The target is a fumarate hydratase sequence from Erwinia, possibly a single domain of the protein: MNVPDKDSEYPSDICAVVGRAVAQLISTNEAINKHSVLLVLHEHSEQTNDEALKSVYLLAFRAILERFH

The starting binder is a nanobody (VHH): EVQLVESGGGLVQPGGSLRLSCAASGFSFGTFYLIGWVRRAPGKGEELVARILVLAGITSYADSVKGRFTISADISKNTAYLQMNSLRVEDTAVYYCAKIRGWNSDSVSGVSYWGQGTLVTVSS

The site is a helical surface on which the target's Leu38, Leu39, Tyr57, Leu58 and Phe61 form a largely hydrophobic patch beside His42, with Glu43, Glu46 and Arg62 supplying charge. Every structure and binding outcome described here is computed, not measured. Residues are numbered sequentially along each chain, without an antibody numbering scheme.

In the binder's CDR1, Phe32 lies against the target's His42, Ser45, Tyr57, Leu58 and Phe61. Its neighbours Thr31 and Leu34 meet target Leu58 and His42 respectively, and Gly30 makes a backbone hydrogen bond to target Arg62. From CDR2, Leu53, Leu55 and Ala56 gather around target Phe61, while Ile58 rests on target His35 and Leu38. In CDR3, Lys99 forms a salt bridge with target Glu46, and Trp103 covers target Leu39. All mutations are in the binder, and each mutant is built on and compared with the incumbent, the best design so far.

With valine in place of Leu55, we would expect weaker binding than the starting design's. This CDR2 leucine lies against the target's Phe61, and the mutant has no reliably modelled pose. Valine is also hydrophobic, but it is shorter and branches nearer the backbone, which probably suits the ring less well.

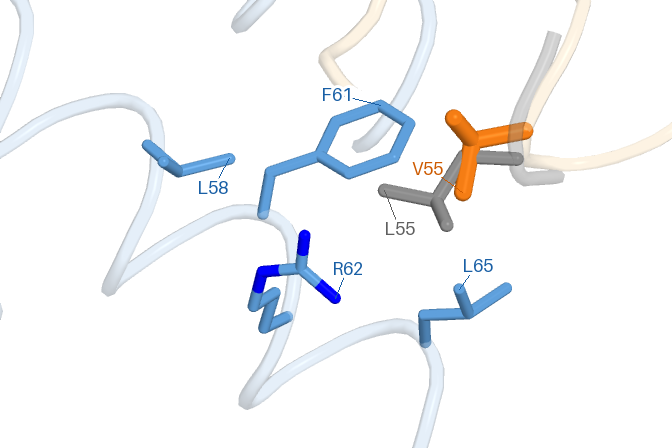
Valine in place of Leu55, near target Leu58, Phe61, Arg62 and Leu65, with the old side chain gray, the new one orange and target residues blue. Each close-up shows one of several predicted models, with close polar atoms joined by dashes; the description keeps to bonds found in a majority of the models.

Given tyrosine in place of Gly30 and methionine in place of Leu53, the nanobody is predicted to bind far less readily. The glycine hydrogen-bonds to target Arg62, and the leucine spans target Leu38, Leu39, His42 and Phe61. No dependable complex emerges, and either crowding in CDR1 or altered packing in CDR2 could be responsible.

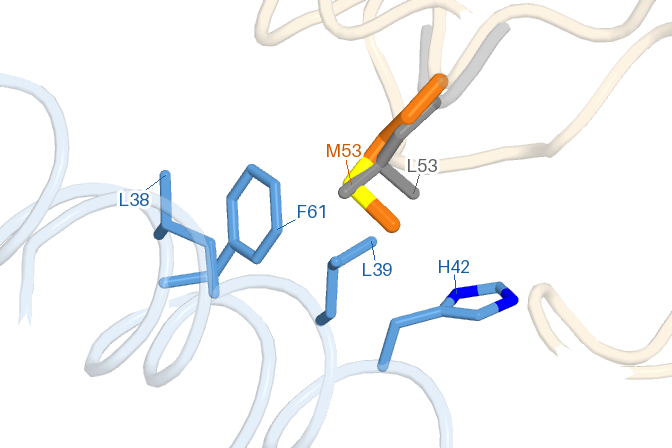
Methionine in place of Leu53, with target Leu38, Leu39, His42 and Phe61.

The mutant with tyrosine in place of Val54, set against the incumbent, is a weaker predicted binder. This CDR2 valine only grazes target Phe61, and the mutant's placement is uncertain, so the contacts do not explain the loss.

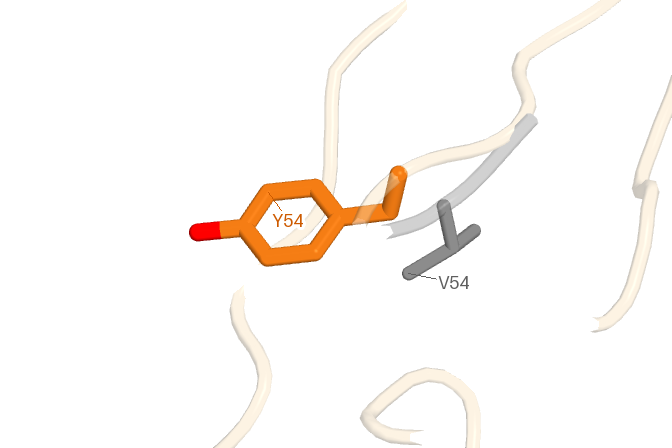
Tyrosine in place of Val54, with no target residue close enough to be drawn.

The computed outcome for glutamate in place of Tyr33 with threonine in place of Ile58 is a large loss. Tyr33, in CDR1, brushes target His42 and Glu46, while Ile58 meets target His35 and Leu38. The mutant's pose is unresolved, but an acid near another acid and a smaller hydrophobic surface are both plausible costs.

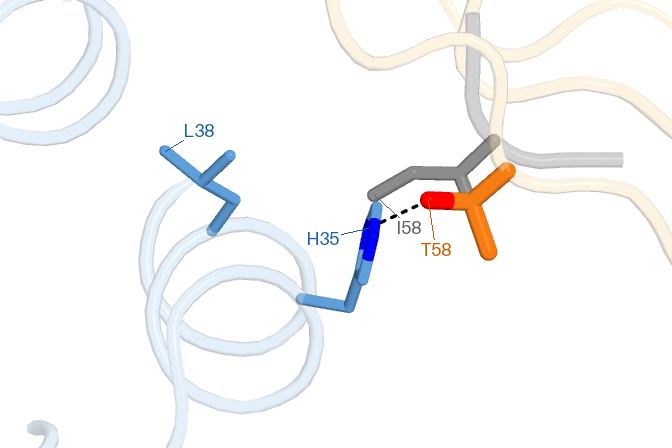
Threonine in place of Ile58, beside target His35 and Leu38.

For tryptophan in place of Leu34 and tyrosine in place of Arg101, we would expect much weaker binding than the incumbent's. Leu34 sits against target His42, whereas Arg101, in CDR3, only skims target His42, Glu43 and Glu46. Two aromatic rings may crowd this region, though without a trustworthy pose or single mutants neither can be blamed.

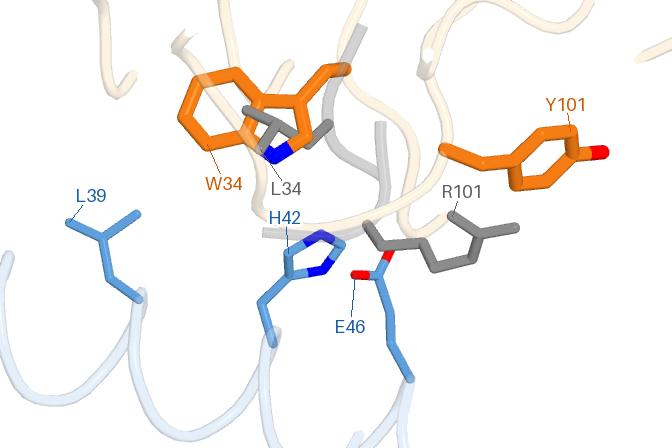
Tryptophan in place of Leu34 and tyrosine in place of Arg101, near target Leu39, His42 and Glu46.

With aspartate in place of Tyr33, the nanobody is modelled as binding less readily. The tyrosine's faint contacts with target His42 and Glu46 give way to no consistent contact, and the salt bridge from binder Lys99 to target Glu46 disappears. The new carboxylate may repel the glutamate or compete for the lysine, so that a marginal position disturbs an interaction made elsewhere.

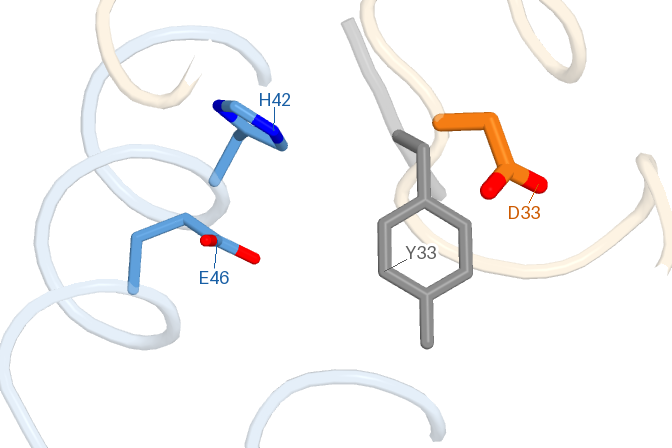
Aspartate in place of Tyr33, with target His42 and Glu46.

The mutant carrying glutamine in place of Ile58 and arginine in place of Lys99 is a far weaker predicted binder than the incumbent. One mutation makes the partner of target His35 and Leu38 polar, and the other keeps the charge facing target Glu46 but changes its shape. The complex cannot be modelled with confidence, and the two effects remain entangled.

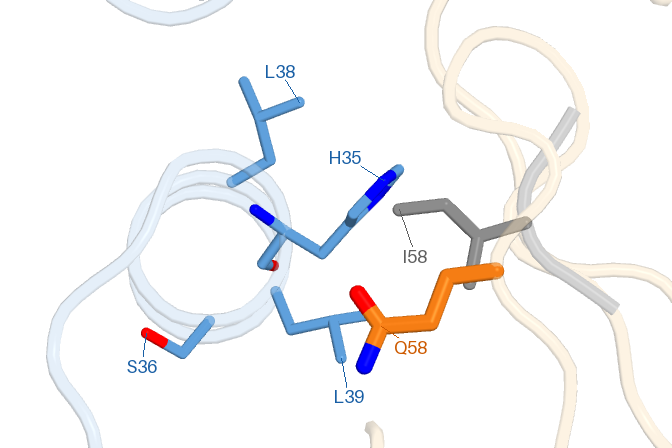
Glutamine in place of Ile58, near target His35, Ser36, Leu38 and Leu39.

For proline in place of Ile58, the predicted outcome relative to the incumbent is a loss. No firm pose is found. Proline probably cannot match isoleucine's reach toward target His35 and Leu38, and its ring also restricts the backbone.

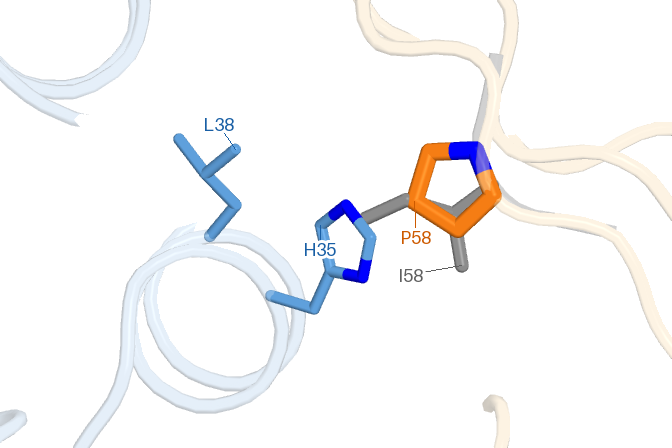
Proline in place of Ile58, beside target His35 and Leu38.

With asparagine in place of Ile58, we would expect binding to be far weaker than the incumbent's. The pose is again uncertain, but here a polar residue at this position is tested alone. The result suggests that a small amide is a poor substitute for hydrocarbon against target His35 and Leu38.

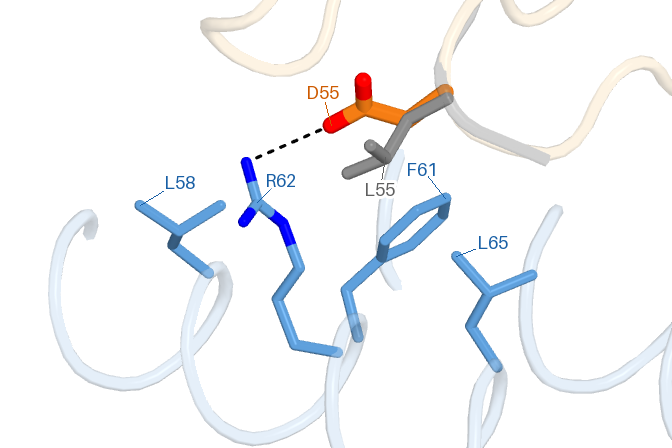
Aspartate in place of Leu55, near target Leu58, Phe61, Arg62 and Leu65.

Given aspartate in place of Leu55, the nanobody is predicted to bind far less readily. The leucine lies against target Phe61, and no credible complex is obtained with the aspartate. Burying a carboxylate against a nonpolar ring would strip away its water with little in return.

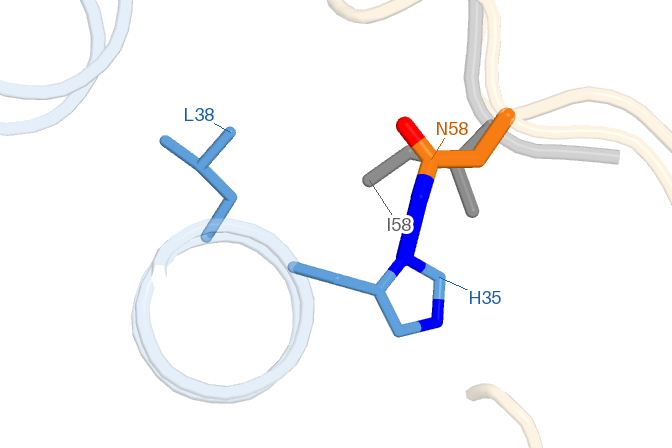
Asparagine in place of Ile58, beside target His35 and Leu38.

The mutant with isoleucine in place of Phe32, set against the incumbent, is a stronger predicted binder. Isoleucine keeps the CDR1 contacts with target His42, Tyr57, Leu58 and Phe61, giving up only Ser45. A compact aliphatic group may fit among these residues more comfortably than a ring. This mutant becomes the incumbent.

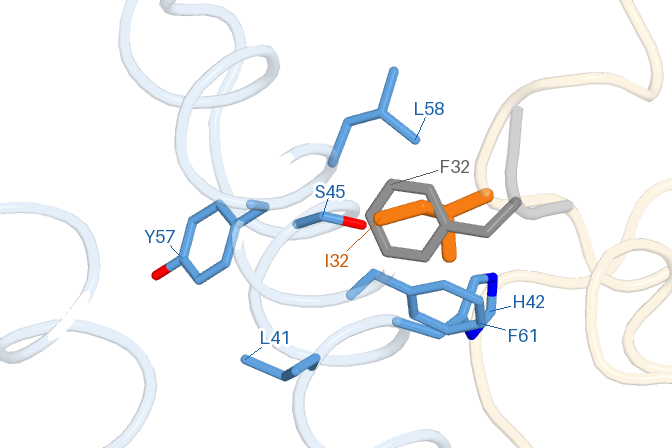
Isoleucine in place of Phe32, among target Leu41, His42, Ser45, Tyr57, Leu58 and Phe61.

The computed outcome for valine in place of Ala56 is a large loss. This CDR2 alanine sits against target Phe61, and the mutant cannot be placed reliably. There may be too little room for two more methyl groups.

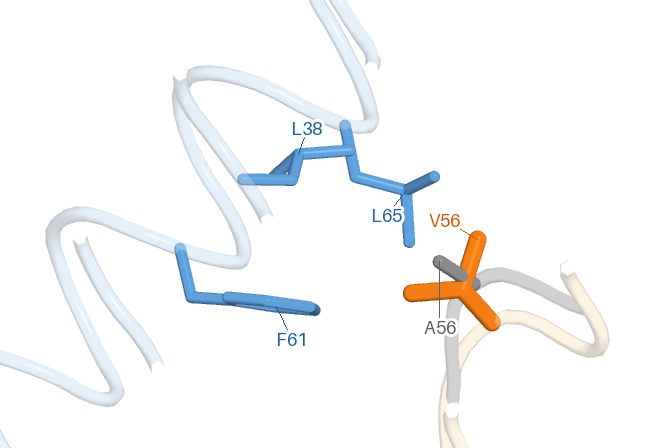
Valine in place of Ala56, with target Leu38, Phe61 and Leu65.

For leucine in place of Thr31 and tyrosine in place of Ile32, we would expect much weaker binding than the incumbent's. Both original residues touch target Leu58, and Ile32 also meets target His42, Tyr57 and Phe61. The added bulk may overfill this stretch, but the pose is doubtful and neither mutation is tested alone.

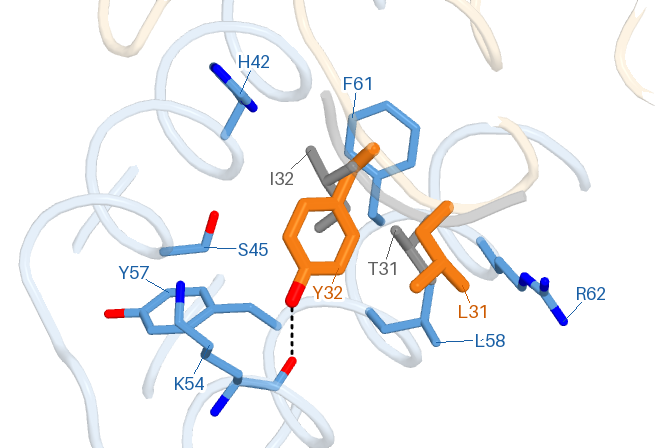
Leucine in place of Thr31 and tyrosine in place of Ile32, near target His42, Tyr57, Leu58 and Phe61.

With arginine in place of Gly102, the nanobody is predicted to bind more readily. The CDR3 glycine hardly reaches target His42, whereas arginine lies against target Glu43. A long, positive side chain plausibly suits this acidic part of the site, although the modelled contact is packing and not a salt bridge. Arg102 joins Ile32 in the incumbent.

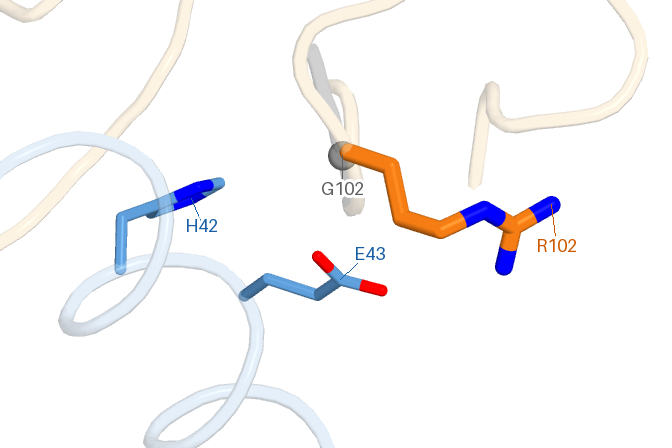
Arginine in place of Gly102, beside target His42 and Glu43.

The mutant with isoleucine in place of Leu55 is a weaker predicted binder than the incumbent. Both isomers contact target Phe61, so the difference presumably lies in shape. Like valine, isoleucine branches at its beta carbon, which this position appears to disfavour.

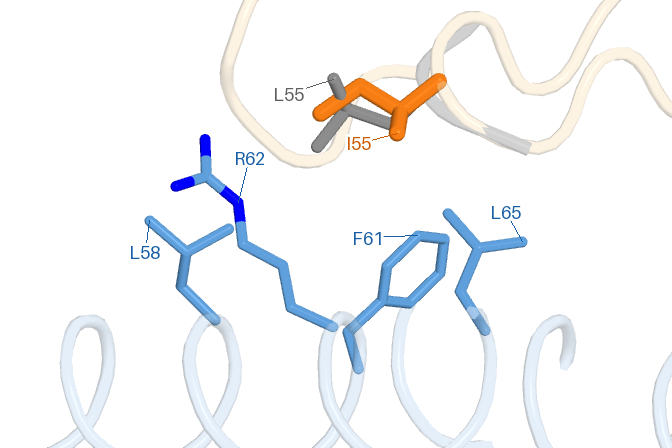
Isoleucine in place of Leu55, near target Leu58, Phe61, Arg62 and Leu65.

For arginine in place of Leu53 with tyrosine in place of Ile100, the predicted outcome is a large loss. In the incumbent, Leu53 nestles against target Leu38, His42 and Phe61, while Ile100, in CDR3, only grazes target His42. A charge in the hydrophobic patch is a plausible cause, but the mutant has no secure pose and the arginine is not tested separately.

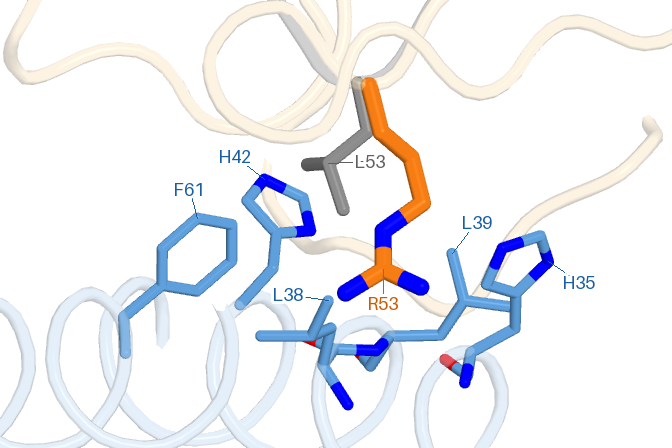
Arginine in place of Leu53, laid onto the earlier design's pose, with target His35, Leu38, Leu39, His42 and Phe61.

With valine in place of Ala56, now alongside Arg102, we would expect far weaker binding than the incumbent's. This time a pose is obtained, in which valine touches target Leu38 and Leu65 as well as alanine's partner, Phe61. Wider contact need not mean a better fit, and the larger residue may force its neighbours out of position.

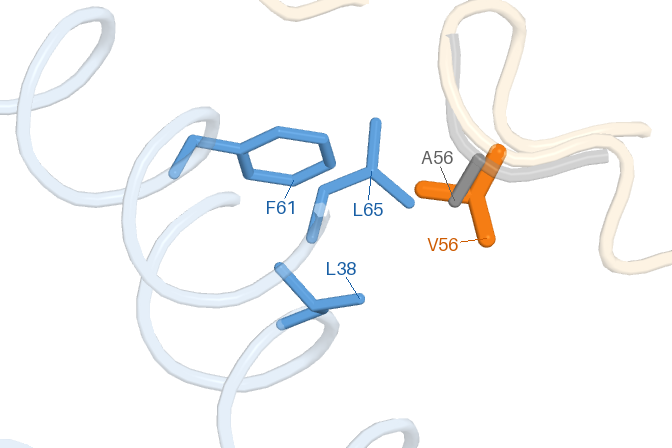
Valine in place of Ala56, among target Leu38, Phe61 and Leu65.

Given alanine in place of Tyr33 and tyrosine in place of Ile100, the nanobody is predicted to bind far more readily. Ala33 keeps a faint contact with target His42 but no longer brushes target Glu46. Tyr100 makes a backbone hydrogen bond to target His42, which isoleucine only skimmed. Removing a ring from CDR1 may make room for one in CDR3, but neither mutation can be credited alone. Both are kept.

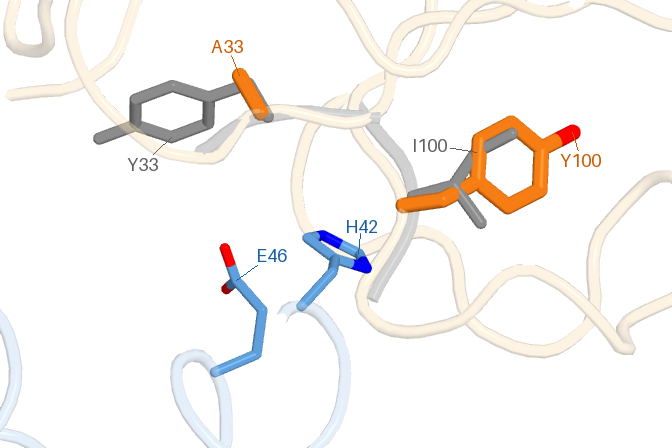
Tyrosine in place of Ile100 and alanine in place of Tyr33, with target His42 and Glu46.

The best design of the series carries Ile32, Ala33, Tyr100 and Arg102. Its interface is modelled with confidence, and its predicted binding is far better than the starting design's.

Its sequence is: EVQLVESGGGLVQPGGSLRLSCAASGFSFGTIALIGWVRRAPGKGEELVARILVLAGITSYADSVKGRFTISADISKNTAYLQMNSLRVEDTAVYYCAKYRRWNSDSVSGVSYWGQGTLVTVSS

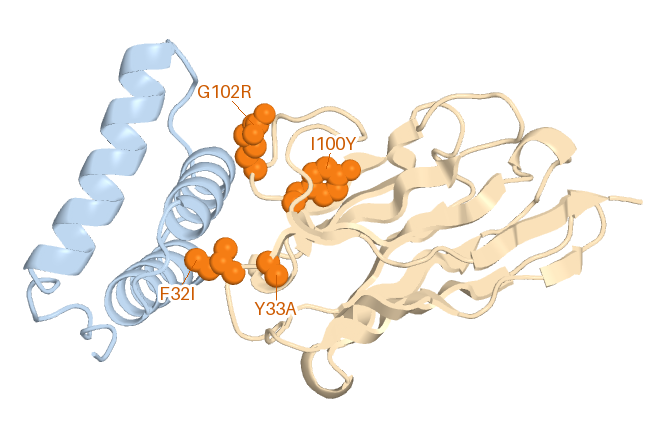
The whole final complex, with the target pale blue, the binder pale orange and the side chains that differ from the start as orange spheres.

The predictions favour a binder that covers the target's Phe61 and His42 region with closely fitted aliphatic side chains: isoleucine at 32, leucine at 34, 53 and 55, and a small alanine at 56. Isoleucine at 58 extends this surface to target His35, and Trp103 covers target Leu39. Around that core, the favoured design has backbone hydrogen bonds from Gly30 to target Arg62 and from Tyr100 to target His42, with Tyr100 accompanied by Ala33. Its positive Lys99 and Arg102 face the target's Glu46 and Glu43 respectively.

The predictions argue against an acid at binder position 33 or 55, beta branching at 55, extra bulk at 56, tyrosine at 54, and proline or a polar residue at 58. Against this patch, shape appears to matter along with hydrophobicity, since even exchanging leucine for its isomer weakens the predicted binding.